# Designing a Binder for a Mixed Greasy and Cationic Surface: Ketosteroid Isomerase-like Protein

How does a small helical protein grip a surface that is partly greasy and partly positively charged? The target here is a ketosteroid isomerase-like protein from Actinomycetes. Greasy patches reward side chains that shed water, while cationic ones reward negative charge, and the two sit close enough together that one binder helix may have to serve both. The binder is a minibinder of 91 residues.

Every structure described here is modelled, and every effect on binding comes from a computed interface score rather than an experiment.

Target sequence: MGVVDDFRRTVLEKDVPAILATLSPDITFHSPVMPKPYRSRAAVAPLLTALAEVFEDFAYTAEFDGHSTEAVRPDVGSPRHALQFTATVDGKSITGMDVLATGDDGLISEVTVLVRPLTAAHSLARLVGRRMAEA

Starting binder sequence: MKKLTKKLMVEYLKMEINEKEVEKLKNGKLIDYFVMGLAYGFYSYATDYMEENPDLSEEEREELEEAQEKILELTQGEVEDVAEYLKSFLN

Here is the predicted structure of the unmutated complex.
């Protein structure tokens, strides 16, 4: 998928403007910390900036293609792509998954970020929160 | 409010936020993401404390576990409730 490849590349480059360009203007972004999603590129920008600063040694380690199961017909379900990653946060190893949905405009319409283990996720929450507060 | 939880929360917050951030927390102005990060950070701080202090009484351990459960409950809801909980320890 072209836009997914662009997302992957720009995340590895930590190029926040380019990452935002892969997202739909009405993107729904589910952070690993907040229960409510971020909506719009403007809302997502400071979060992506903080994530890029907090993750060290970020690497994608696996990739999966699939489709949503909520479709009435499974063979016409919406595409889903998952990019598994590793990184270091506050000296702790963290692994996670970026789950991407593409929309009719050819851009990413939804991102869900999932991370583990819990203690690294807590450090992520604290450090990202501090970075966003300083911005 | 339980004595140990207050002691640990005050210690934790003094380590993690400065005087300006304390004022923002008290006034409901601290950014949502940071409020959530502080709450989850205390959860970890309490876990580490209990692991480092195996001699805690059952009552003390239950006190900290109740605080952890309260944090898990509040973080599923409105951030303002999380902020109110945290600032309740700061007088």
């Amino acid at each position: 998928m072209g836009v997914v490849d662009d997302f992957r590349r720009t995340v590895l480059e930590k190029d926040v403007p380019a990452i935002l360009a892969t997202l739909s203007p009405d993107i729904t972004f589910h952070s690993p910390v907040m229960p409510k999603p971020y909506r719009s590129r403007a809302a997502v920008a400071p979060l992506l900036t903080a994530l890029a600063e907090v993750f060290e040694d970020f690497a994608y380690t696996a990739e999966f293609d699939g489709h949503s199961t909520e479709a009435v017909r499974p063979d016409v379900g919406s595409p889903r792509h998952a990019l598994q990653f590793t990184a270091t946060v506050d000296g702790k190893s963290i692994t996670g998954m970026d789950v991407l949905a593409t929309g009719d405009d050819g851009l990413i319409s939804e991102v869900t970020v999932l991370v583990r283990p819990l203690t690294a996720a807590h450090s992520l929450a604290r450090l990202v929160g501090r970075r966003m507060a300083e911005a | 409010m339980k004595k140990l939880t207050k002691k640990l929360m005050v210690e934790y917050l003094k380590m993690e936020i400065n005087e300006k951030e304390v004022e923002k927390l008290k006034n409901g102005k601290l950014i949502d993401y940071f409020v959530m990060g502080l709450a989850y950070g205390f959860y970890s701080y309490a876990t580490d404390y209990m692991e480092e202090n195996p001699d805690l009484s059952e009552e003390e351990r239950e006190e900290l576990e109740e605080a952890q459960e309260k944090i898990l409950e509040l973080t599923q809801g409105e951030v303002e409730d999380v902020a109110e909980y945290l600032k309740s320890f700061l007088n």

On the target, the site combines nonpolar residues (Val33, Met34, Pro35, Ala125, Met132, Ala133) with basic ones (Lys36, Arg126, Arg130), plus Tyr38 and His122, which can both stack and hydrogen-bond. Each problem below changes the binder only and compares the variant with the baseline, the best design up to that point. The first baseline is the starting binder, whose placement on the target the model can't settle, so its contacts can't be read.

## 1. p.Gly37Ser + p.Tyr43His

Problem: Both residues lie in the binder's helix 3. One swap gives a bare glycine a small hydroxyl side chain; the other trades a large aromatic ring for a smaller, more polar one. How does the pair affect predicted binding?

Solution: The variant ranks lower, so the starting binder remains the baseline. Neither version has a reliable placement, so no contact explains the drop. Because the swaps arrive together, neither can be blamed alone.

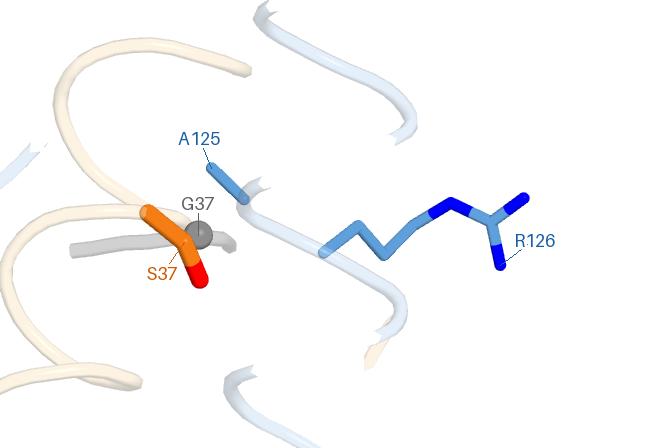
Close-up of p.Gly37Ser near target residues Ala125 and Arg126, with the old side chain gray, the new one orange and the target's residues blue. These views use one predicted model apiece and draw its polar contacts as dashes; a bond that most other predictions lack is treated as absent in the text.

## 2. p.Thr47Glu

Problem: Binder Thr47, further along helix 3, is small and neutral. Glutamate is longer and negatively charged. Does the added charge matter to a target with basic residues?

Solution: Predicted affinity is essentially unchanged, and the baseline stays. Glu47 makes no lasting contact with the target in the model. A charge that reaches no partner would be expected to do little, which fits the flat result.

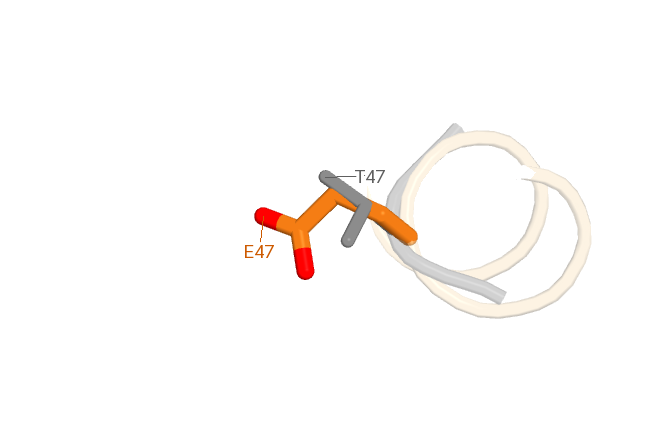
Close-up of p.Thr47Glu, with no target residue close enough to be drawn.

## 3. p.Glu21Tyr + p.Tyr43Met

Problem: In helix 2, an acidic binder residue becomes aromatic; in helix 3, Tyr43 becomes a flexible, greasy methionine. What is the combined effect?

Solution: The variant ranks level with the baseline, which is kept. With the placement still unsettled, the contacts offer no explanation. Two opposing effects could cancel, or both swaps could be neutral; this pairing can't say which.

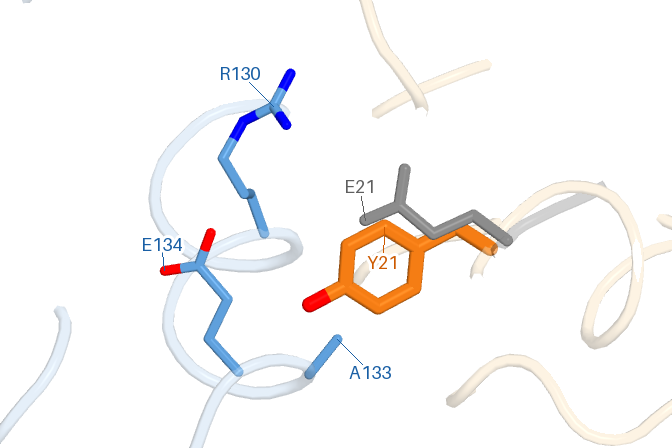
Close-up of p.Glu21Tyr with target residues Arg130, Ala133 and Glu134.

## 4. p.Val22Ile

Problem: Binder Val22 sits in helix 2. Isoleucine adds a single carbon and stays nonpolar. Is that enough to shift the prediction?

Solution: No change is predicted, and the baseline carries on as before. The model gives no dependable contacts for either residue. The swap is chemically mild, which may be why the effect is too.

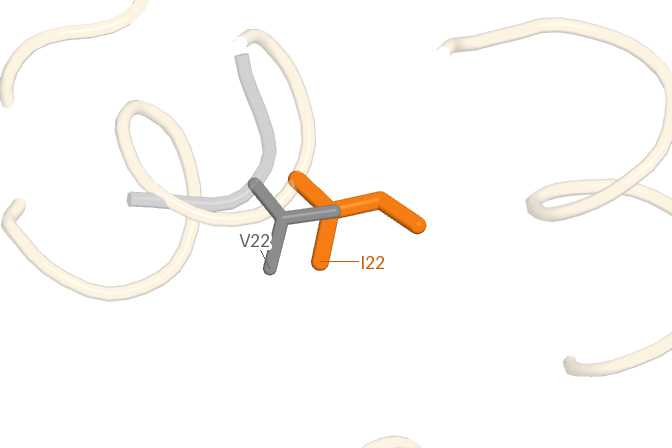
Close-up of p.Val22Ile, with no target residue close enough to be drawn.

## 5. p.Asp32Phe

Problem: Asp32, in helix 3 of the binder, is small and negatively charged. Phenylalanine is large, aromatic and uncharged. Which does the prediction prefer?

Solution: It prefers aspartate: predicted binding is weaker with Phe32, and the swap is not carried forward. No trustworthy contacts exist before or after. Loss of the negative charge is one possible reason, but added bulk is another.

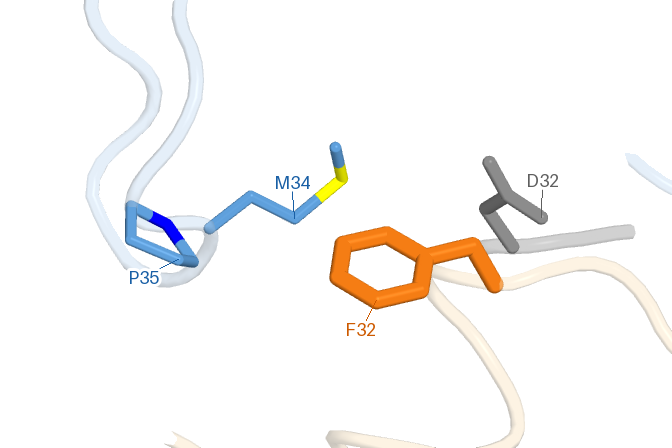
Close-up of p.Asp32Phe with target residues Met34 and Pro35.

## 6. p.Gly37Met

Problem: Binder Gly37 returns, this time alone. Methionine adds a long, greasy side chain where there was none. Does the helix gain from it?

Solution: The swap is expected to hurt, and glycine stays in the baseline. Contacts are again unresolved. A plausible inference is that this position has little room for a side chain, which would also fit the lower rank of the serine variant, although that one carried a second swap.

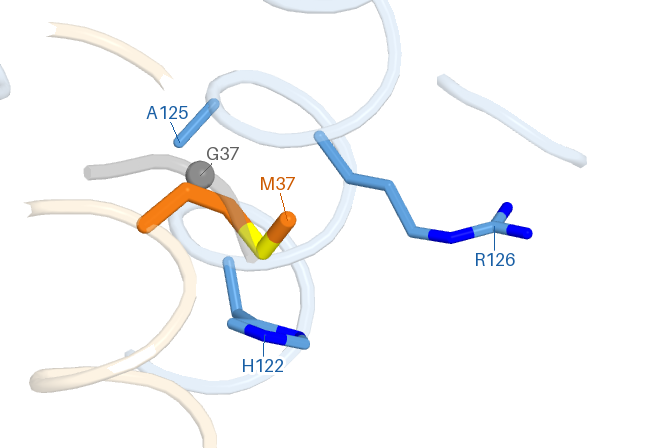
Close-up of p.Gly37Met with target residues His122, Ala125 and Arg126.

## 7. p.Asp32Leu

Problem: Leucine at binder position 32 is greasy like phenylalanine but smaller and not aromatic. Does a more compact hydrophobe fare differently from the ring?

Solution: Predicted affinity falls here as well, so Asp32 is retained. The model still can't place the side chain reliably. Two differently shaped hydrophobes both rank below aspartate, which makes the lost charge or polarity a reasonable suspect, though not a proven one.

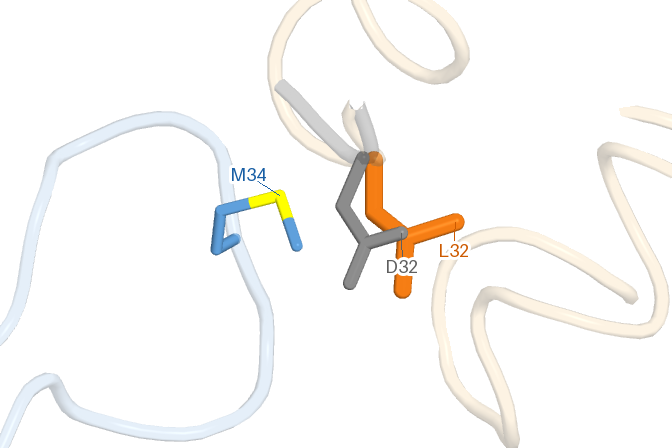
Close-up of p.Asp32Leu with target residue Met34.

## 8. p.Glu16Lys

Problem: Glu16 lies in helix 1 of the binder. Lysine is of similar reach but carries the opposite charge. What does the reversal do against this target?

Solution: The variant ranks lower, and the baseline is unchanged. No firm contacts are available to explain it. Still, the target's site is rich in arginine, so a positive side chain may meet repulsion where a negative one would be attracted.

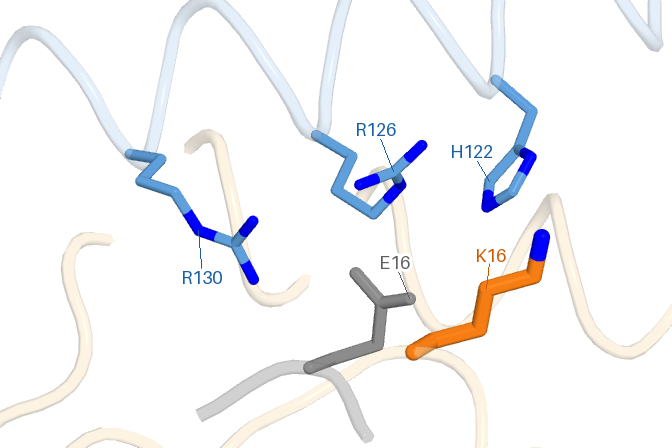
Close-up of p.Glu16Lys with target residues His122, Arg126 and Arg130.

## 9. p.Ser44Asp + p.Val82Ile

Problem: In helix 3, a small polar serine gains a negative charge; in helix 5, valine gains one carbon. Can this pair improve on the starting binder?

Solution: It does: the variant ranks higher and becomes the new baseline. Asp44 now hydrogen-bonds to target His122 and rests against it, whereas Ser44 had no reliable placement. Ile82 has no lasting target contact. The pattern points towards Asp44, perhaps because an acid pairs well with histidine, but the two swaps are never separated.

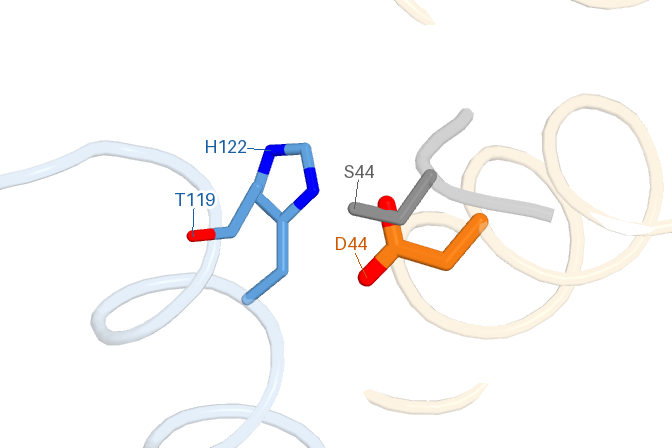
Close-up of p.Ser44Asp with target residues Thr119 and His122.

## 10. p.Phe34Arg

Problem: Binder Phe34, in helix 3, is aromatic and nonpolar. Arginine is long and positively charged, and the target has arginines of its own nearby. Which side chain ranks higher?

Solution: Arginine does, and Arg34 joins the baseline. Phe34 lies against target Gly129, Arg130 and Ala133, and Arg34 keeps all three contacts despite bringing a like charge near Arg130. Elsewhere, the side chain of binder Glu16 gains a salt bridge with Arg130, while Glu16's backbone hydrogen bond and Glu21's salt bridge to that same residue disappear. Arginine's length may preserve the packing, but these contacts don't show why it surpasses phenylalanine.

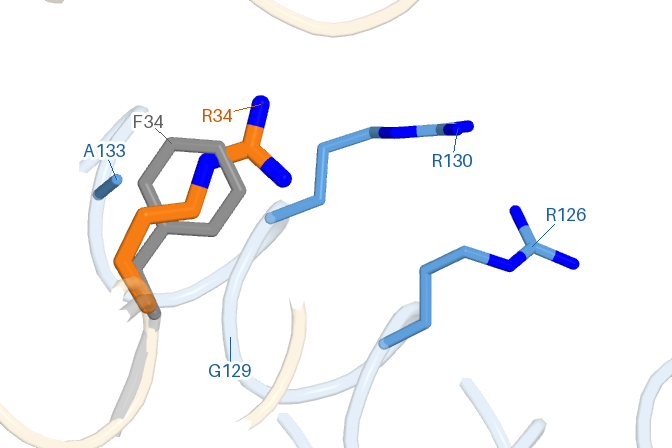
Close-up of p.Phe34Arg with target residues Arg126, Gly129, Arg130 and Ala133.

## 11. p.Tyr12Val + p.Glu16Lys

Problem: Two helix 1 residues change together. Tyr12 loses its ring, and Glu16 again reverses its charge, now in the improved baseline. How costly, or useful, is the pair?

Solution: Predicted binding is far weaker, and neither swap is kept. In the baseline, Glu16 packs against target Arg126 and forms salt bridges with both Arg126 and Arg130, while Tyr12 has only marginal contact with Arg126. The variant loses its dependable placement. Charge reversal beside two arginines probably contributes, in line with the earlier result for Lys16 alone, but the share due to Val12 is unknown.

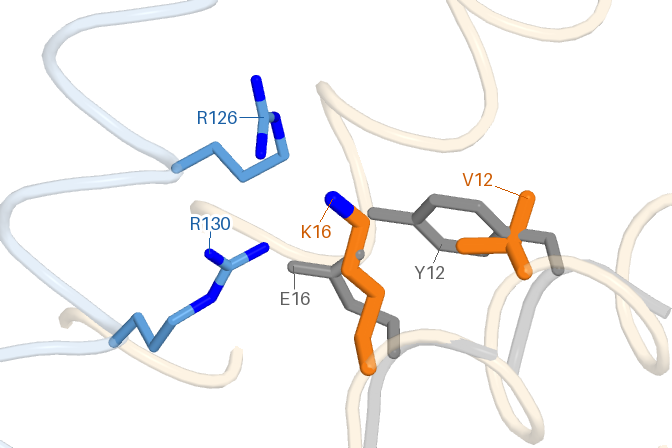
Close-up of p.Tyr12Val + p.Glu16Lys laid onto the earlier design's pose, with target residues Arg126 and Arg130.

## 12. p.Met36Ser + p.Glu78Tyr

Problem: Met36, in helix 3 of the binder, is long and greasy; serine is short and polar. In a loop, acidic Glu78 becomes aromatic. What follows?

Solution: The variant ranks lower, leaving the baseline as it was. Met36 packs against target Val33, Met34 and Pro35, but Ser36 keeps only Met34. Glu78's salt bridge with target Lys36 goes, and Tyr78 finds no lasting contact. Binder Tyr40 gains packing on target Val33 and Ala125, which evidently doesn't compensate. Lost greasy surface and lost charge pairing are both plausible causes, and they can't be separated here.

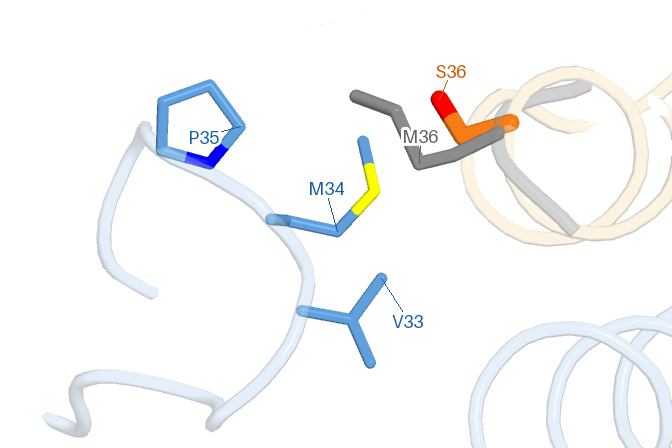
Close-up of p.Met36Ser with target residues Val33, Met34 and Pro35.

## 13. p.Tyr33Asn

Problem: Binder Tyr33, in helix 3, is a large aromatic residue. Asparagine is much smaller and polar but uncharged. Is the ring worth keeping?

Solution: Against asparagine, yes: predicted affinity falls, and Tyr33 stays. The ring packs broadly, on target Val33, Met34, Tyr38, Leu47, Ala125, Val128, Gly129 and Met132. Asn33 retains Met34 and Met132 and adds a hydrogen bond to Tyr38. Binder Met36 also loses its contact with target Val33. One new hydrogen bond seems not to repay so much lost packing.

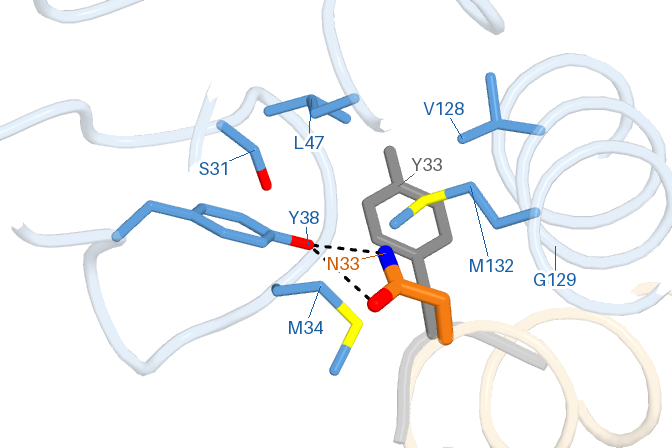
Close-up of p.Tyr33Asn with target residues Ser31, Met34, Tyr38, Leu47, Val128, Gly129 and Met132.

## 14. p.Glu78Asp

Problem: Aspartate keeps the negative charge of binder Glu78 but is one carbon shorter. Does that length matter in this loop?

Solution: Hardly, by the prediction: the two rank about equally, and Glu78 remains in the baseline. Its salt bridge with target Lys36 is lost, and Asp78 makes no lasting contact, possibly because it is too short. The level result suggests that this bridge adds little to predicted binding.

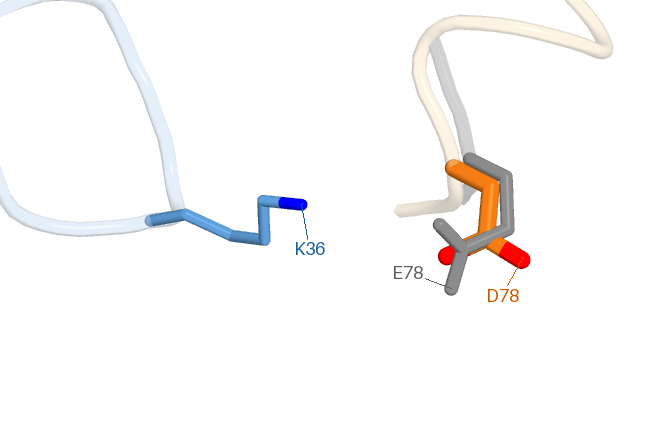
Close-up of p.Glu78Asp with target residue Lys36.

## 15. p.Tyr33Glu

Problem: Binder position 33 is revisited with glutamate, which is polar like asparagine but longer and negatively charged. Where does it rank against tyrosine?

Solution: Above it. The variant is predicted to bind more strongly, and Glu33 enters the baseline. It packs on target Met34, Tyr38 and Met132 and hydrogen-bonds to Tyr38, yet gives up the ring's contacts with Val33, Leu47, Ala125, Val128 and Gly129. Met36's contact with Val33 is lost too, just as with asparagine. Contact breadth therefore can't explain the gain. Glutamate's charge may suit this basic region, but no salt bridge from Glu33 confirms it.

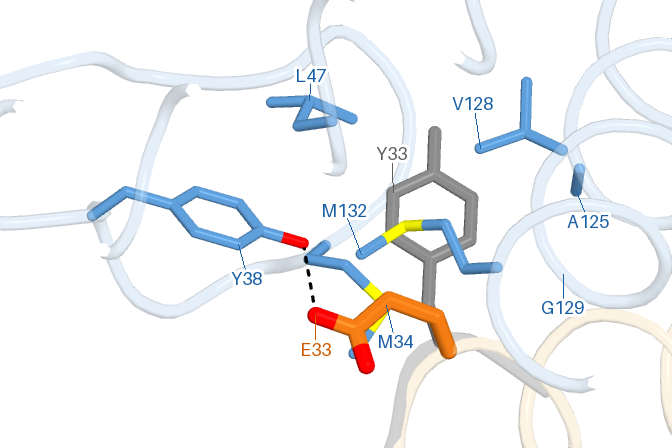
Close-up of p.Tyr33Glu with target residues Met34, Tyr38, Leu47, Ala125, Val128, Gly129 and Met132.

## 16. p.Arg34Glu + p.Met36Ile

Problem: Two helix 3 residues change. Arg34, which sits near a like-charged target arginine, becomes acidic, and Met36 becomes a shorter, branched hydrophobe. Does fixing the charge clash pay?

Solution: Not in this pairing: the variant ranks far lower, and the baseline holds. Glu34 does form a salt bridge with target Arg130 and still packs on Ala133, but contact with Gly129 goes. Ile36 keeps Met34 and loses Pro35. Binder Glu16 regains a backbone hydrogen bond to Arg130. The lost packing seems too modest for so large a fall, so the contacts leave it largely unexplained.

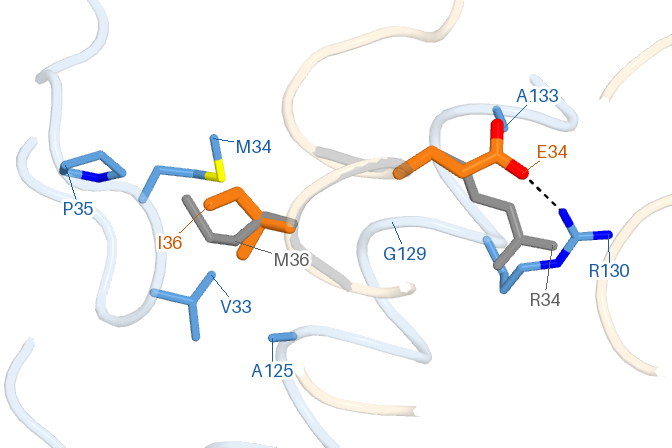
Close-up of p.Arg34Glu + p.Met36Ile with target residues Val33, Met34, Pro35, Ala125, Gly129, Arg130 and Ala133.

## 17. p.Asp32Gln + p.Glu33Arg

Problem: At the start of helix 3, one swap neutralizes binder Asp32 and the other reverses the charge of Glu33. How does the interface respond?

Solution: Badly: predicted affinity drops by a large margin, and both acids stay. Glu33 had packed on target Met34, Tyr38 and Met132 and hydrogen-bonded to Tyr38; Asp32 had only a fleeting contact with Met34. In the variant, neither position can be placed with confidence. Removing two negative charges near a basic surface is a likely factor, but the swaps share the result.

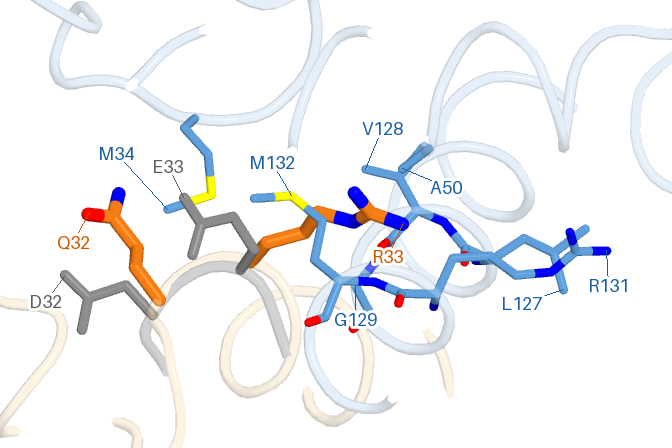
Close-up of p.Asp32Gln + p.Glu33Arg laid onto the earlier design's pose, with target residues Met34, Ala50, Leu127, Val128, Gly129, Arg131 and Met132.

## 18. p.Val35Ile + p.Thr75Val

Problem: Binder Val35, in helix 3, grows by one carbon, and Thr75, in helix 4, exchanges its hydroxyl for a methyl. Neither residue has a lasting target contact. Can such swaps count?

Solution: Together they are expected to help, and both enter the baseline. Ile35 still has no lasting contact, and Val75 only grazes target Pro35. Those contacts don't account for the gain. Both swaps add nonpolar character, which might steady the binder itself, but that is conjecture, and their separate effects are unknown.

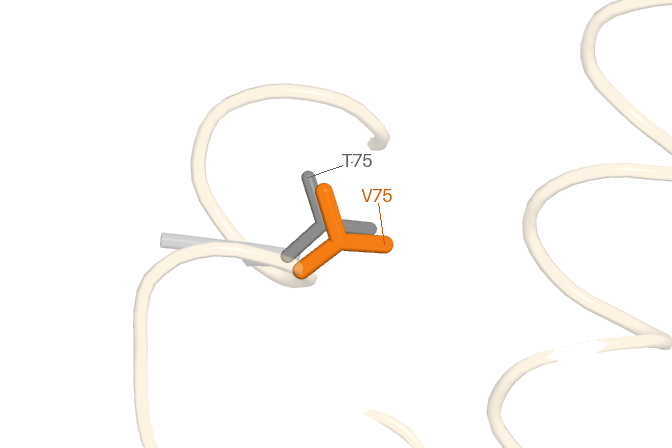
Close-up of p.Thr75Val, with no target residue close enough to be drawn.

## 19. p.Met9Phe + p.Lys29Glu

Problem: In helix 1, a flexible hydrophobe becomes aromatic, while in a loop a positive charge becomes negative. Does either matter from outside the interface?

Solution: Predicted binding stays level, and the baseline is not replaced. Neither residue has a lasting target contact before or after, which is consistent with a flat result, though small opposing effects can't be excluded.

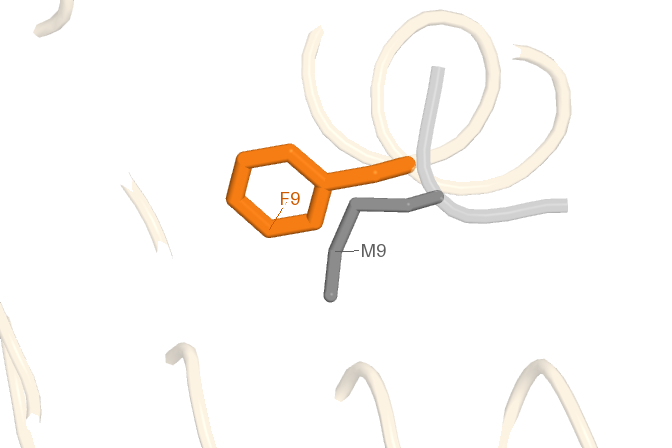
Close-up of p.Met9Phe, with no target residue close enough to be drawn.

## The resulting design

The best design overall is the baseline set by p.Val35Ile + p.Thr75Val. It also carries Asp44, Ile82, Arg34 and Glu33, and it ranks far above the starting binder, with a confidently modelled interface.

Final binder sequence: MKKLTKKLMVEYLKMEINEKEVEKLKNGKLIDERIMGLAYGFYDYATDYMEENPDLSEEEREELEEAQEKILELVQGEVEDIAEYLKSFLN

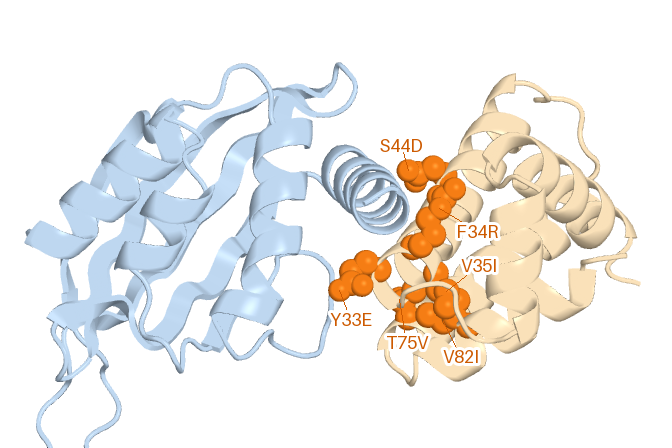
The whole final complex, with the target pale blue, the binder pale orange, and the side chains that differ from the start shown as orange spheres.

## What this target wants from a binder

The predictions favor a binder whose helix 3 carries most of the interface, with support from helix 1. At position 16, they favor an acid that can pair with target Arg130; lysine ranks lower alone and in company. At position 33, glutamate ranks above tyrosine, and tyrosine above asparagine, so a longer acidic side chain beside Tyr38, Met34 and Met132 looks best. Arginine there ranks far lower, though only when tested with a change at 32.

Position 34 warns against simple charge matching. Arginine outranks phenylalanine even near target Arg130, while glutamate fares far worse despite its salt bridge, in a variant that also alters Met36. At position 36, a long, flexible hydrophobe against Met34 and Pro35 seems sensible, but both replacements came with other swaps. Asp44 is a promising partner for His122, with the same reservation.

Binder Tyr40 and Tyr43 offer aromatic surface to His122, and Tyr40 also reaches Ala125. Ile31 packs on Met132 and Ala133. Tyr40 and Ile31 are untested, and Tyr43 changes only alongside other residues. The Glu78 bridge to Lys36 appears dispensable, since aspartate loses it at no predicted cost.

The predictions advise against greasy replacements for Asp32, methionine at Gly37, and positive charge at position 16. They also favor judging each swap by its predicted effect as well as its contacts: a new salt bridge can accompany a large loss, and a gain can come from residues that hardly meet the target.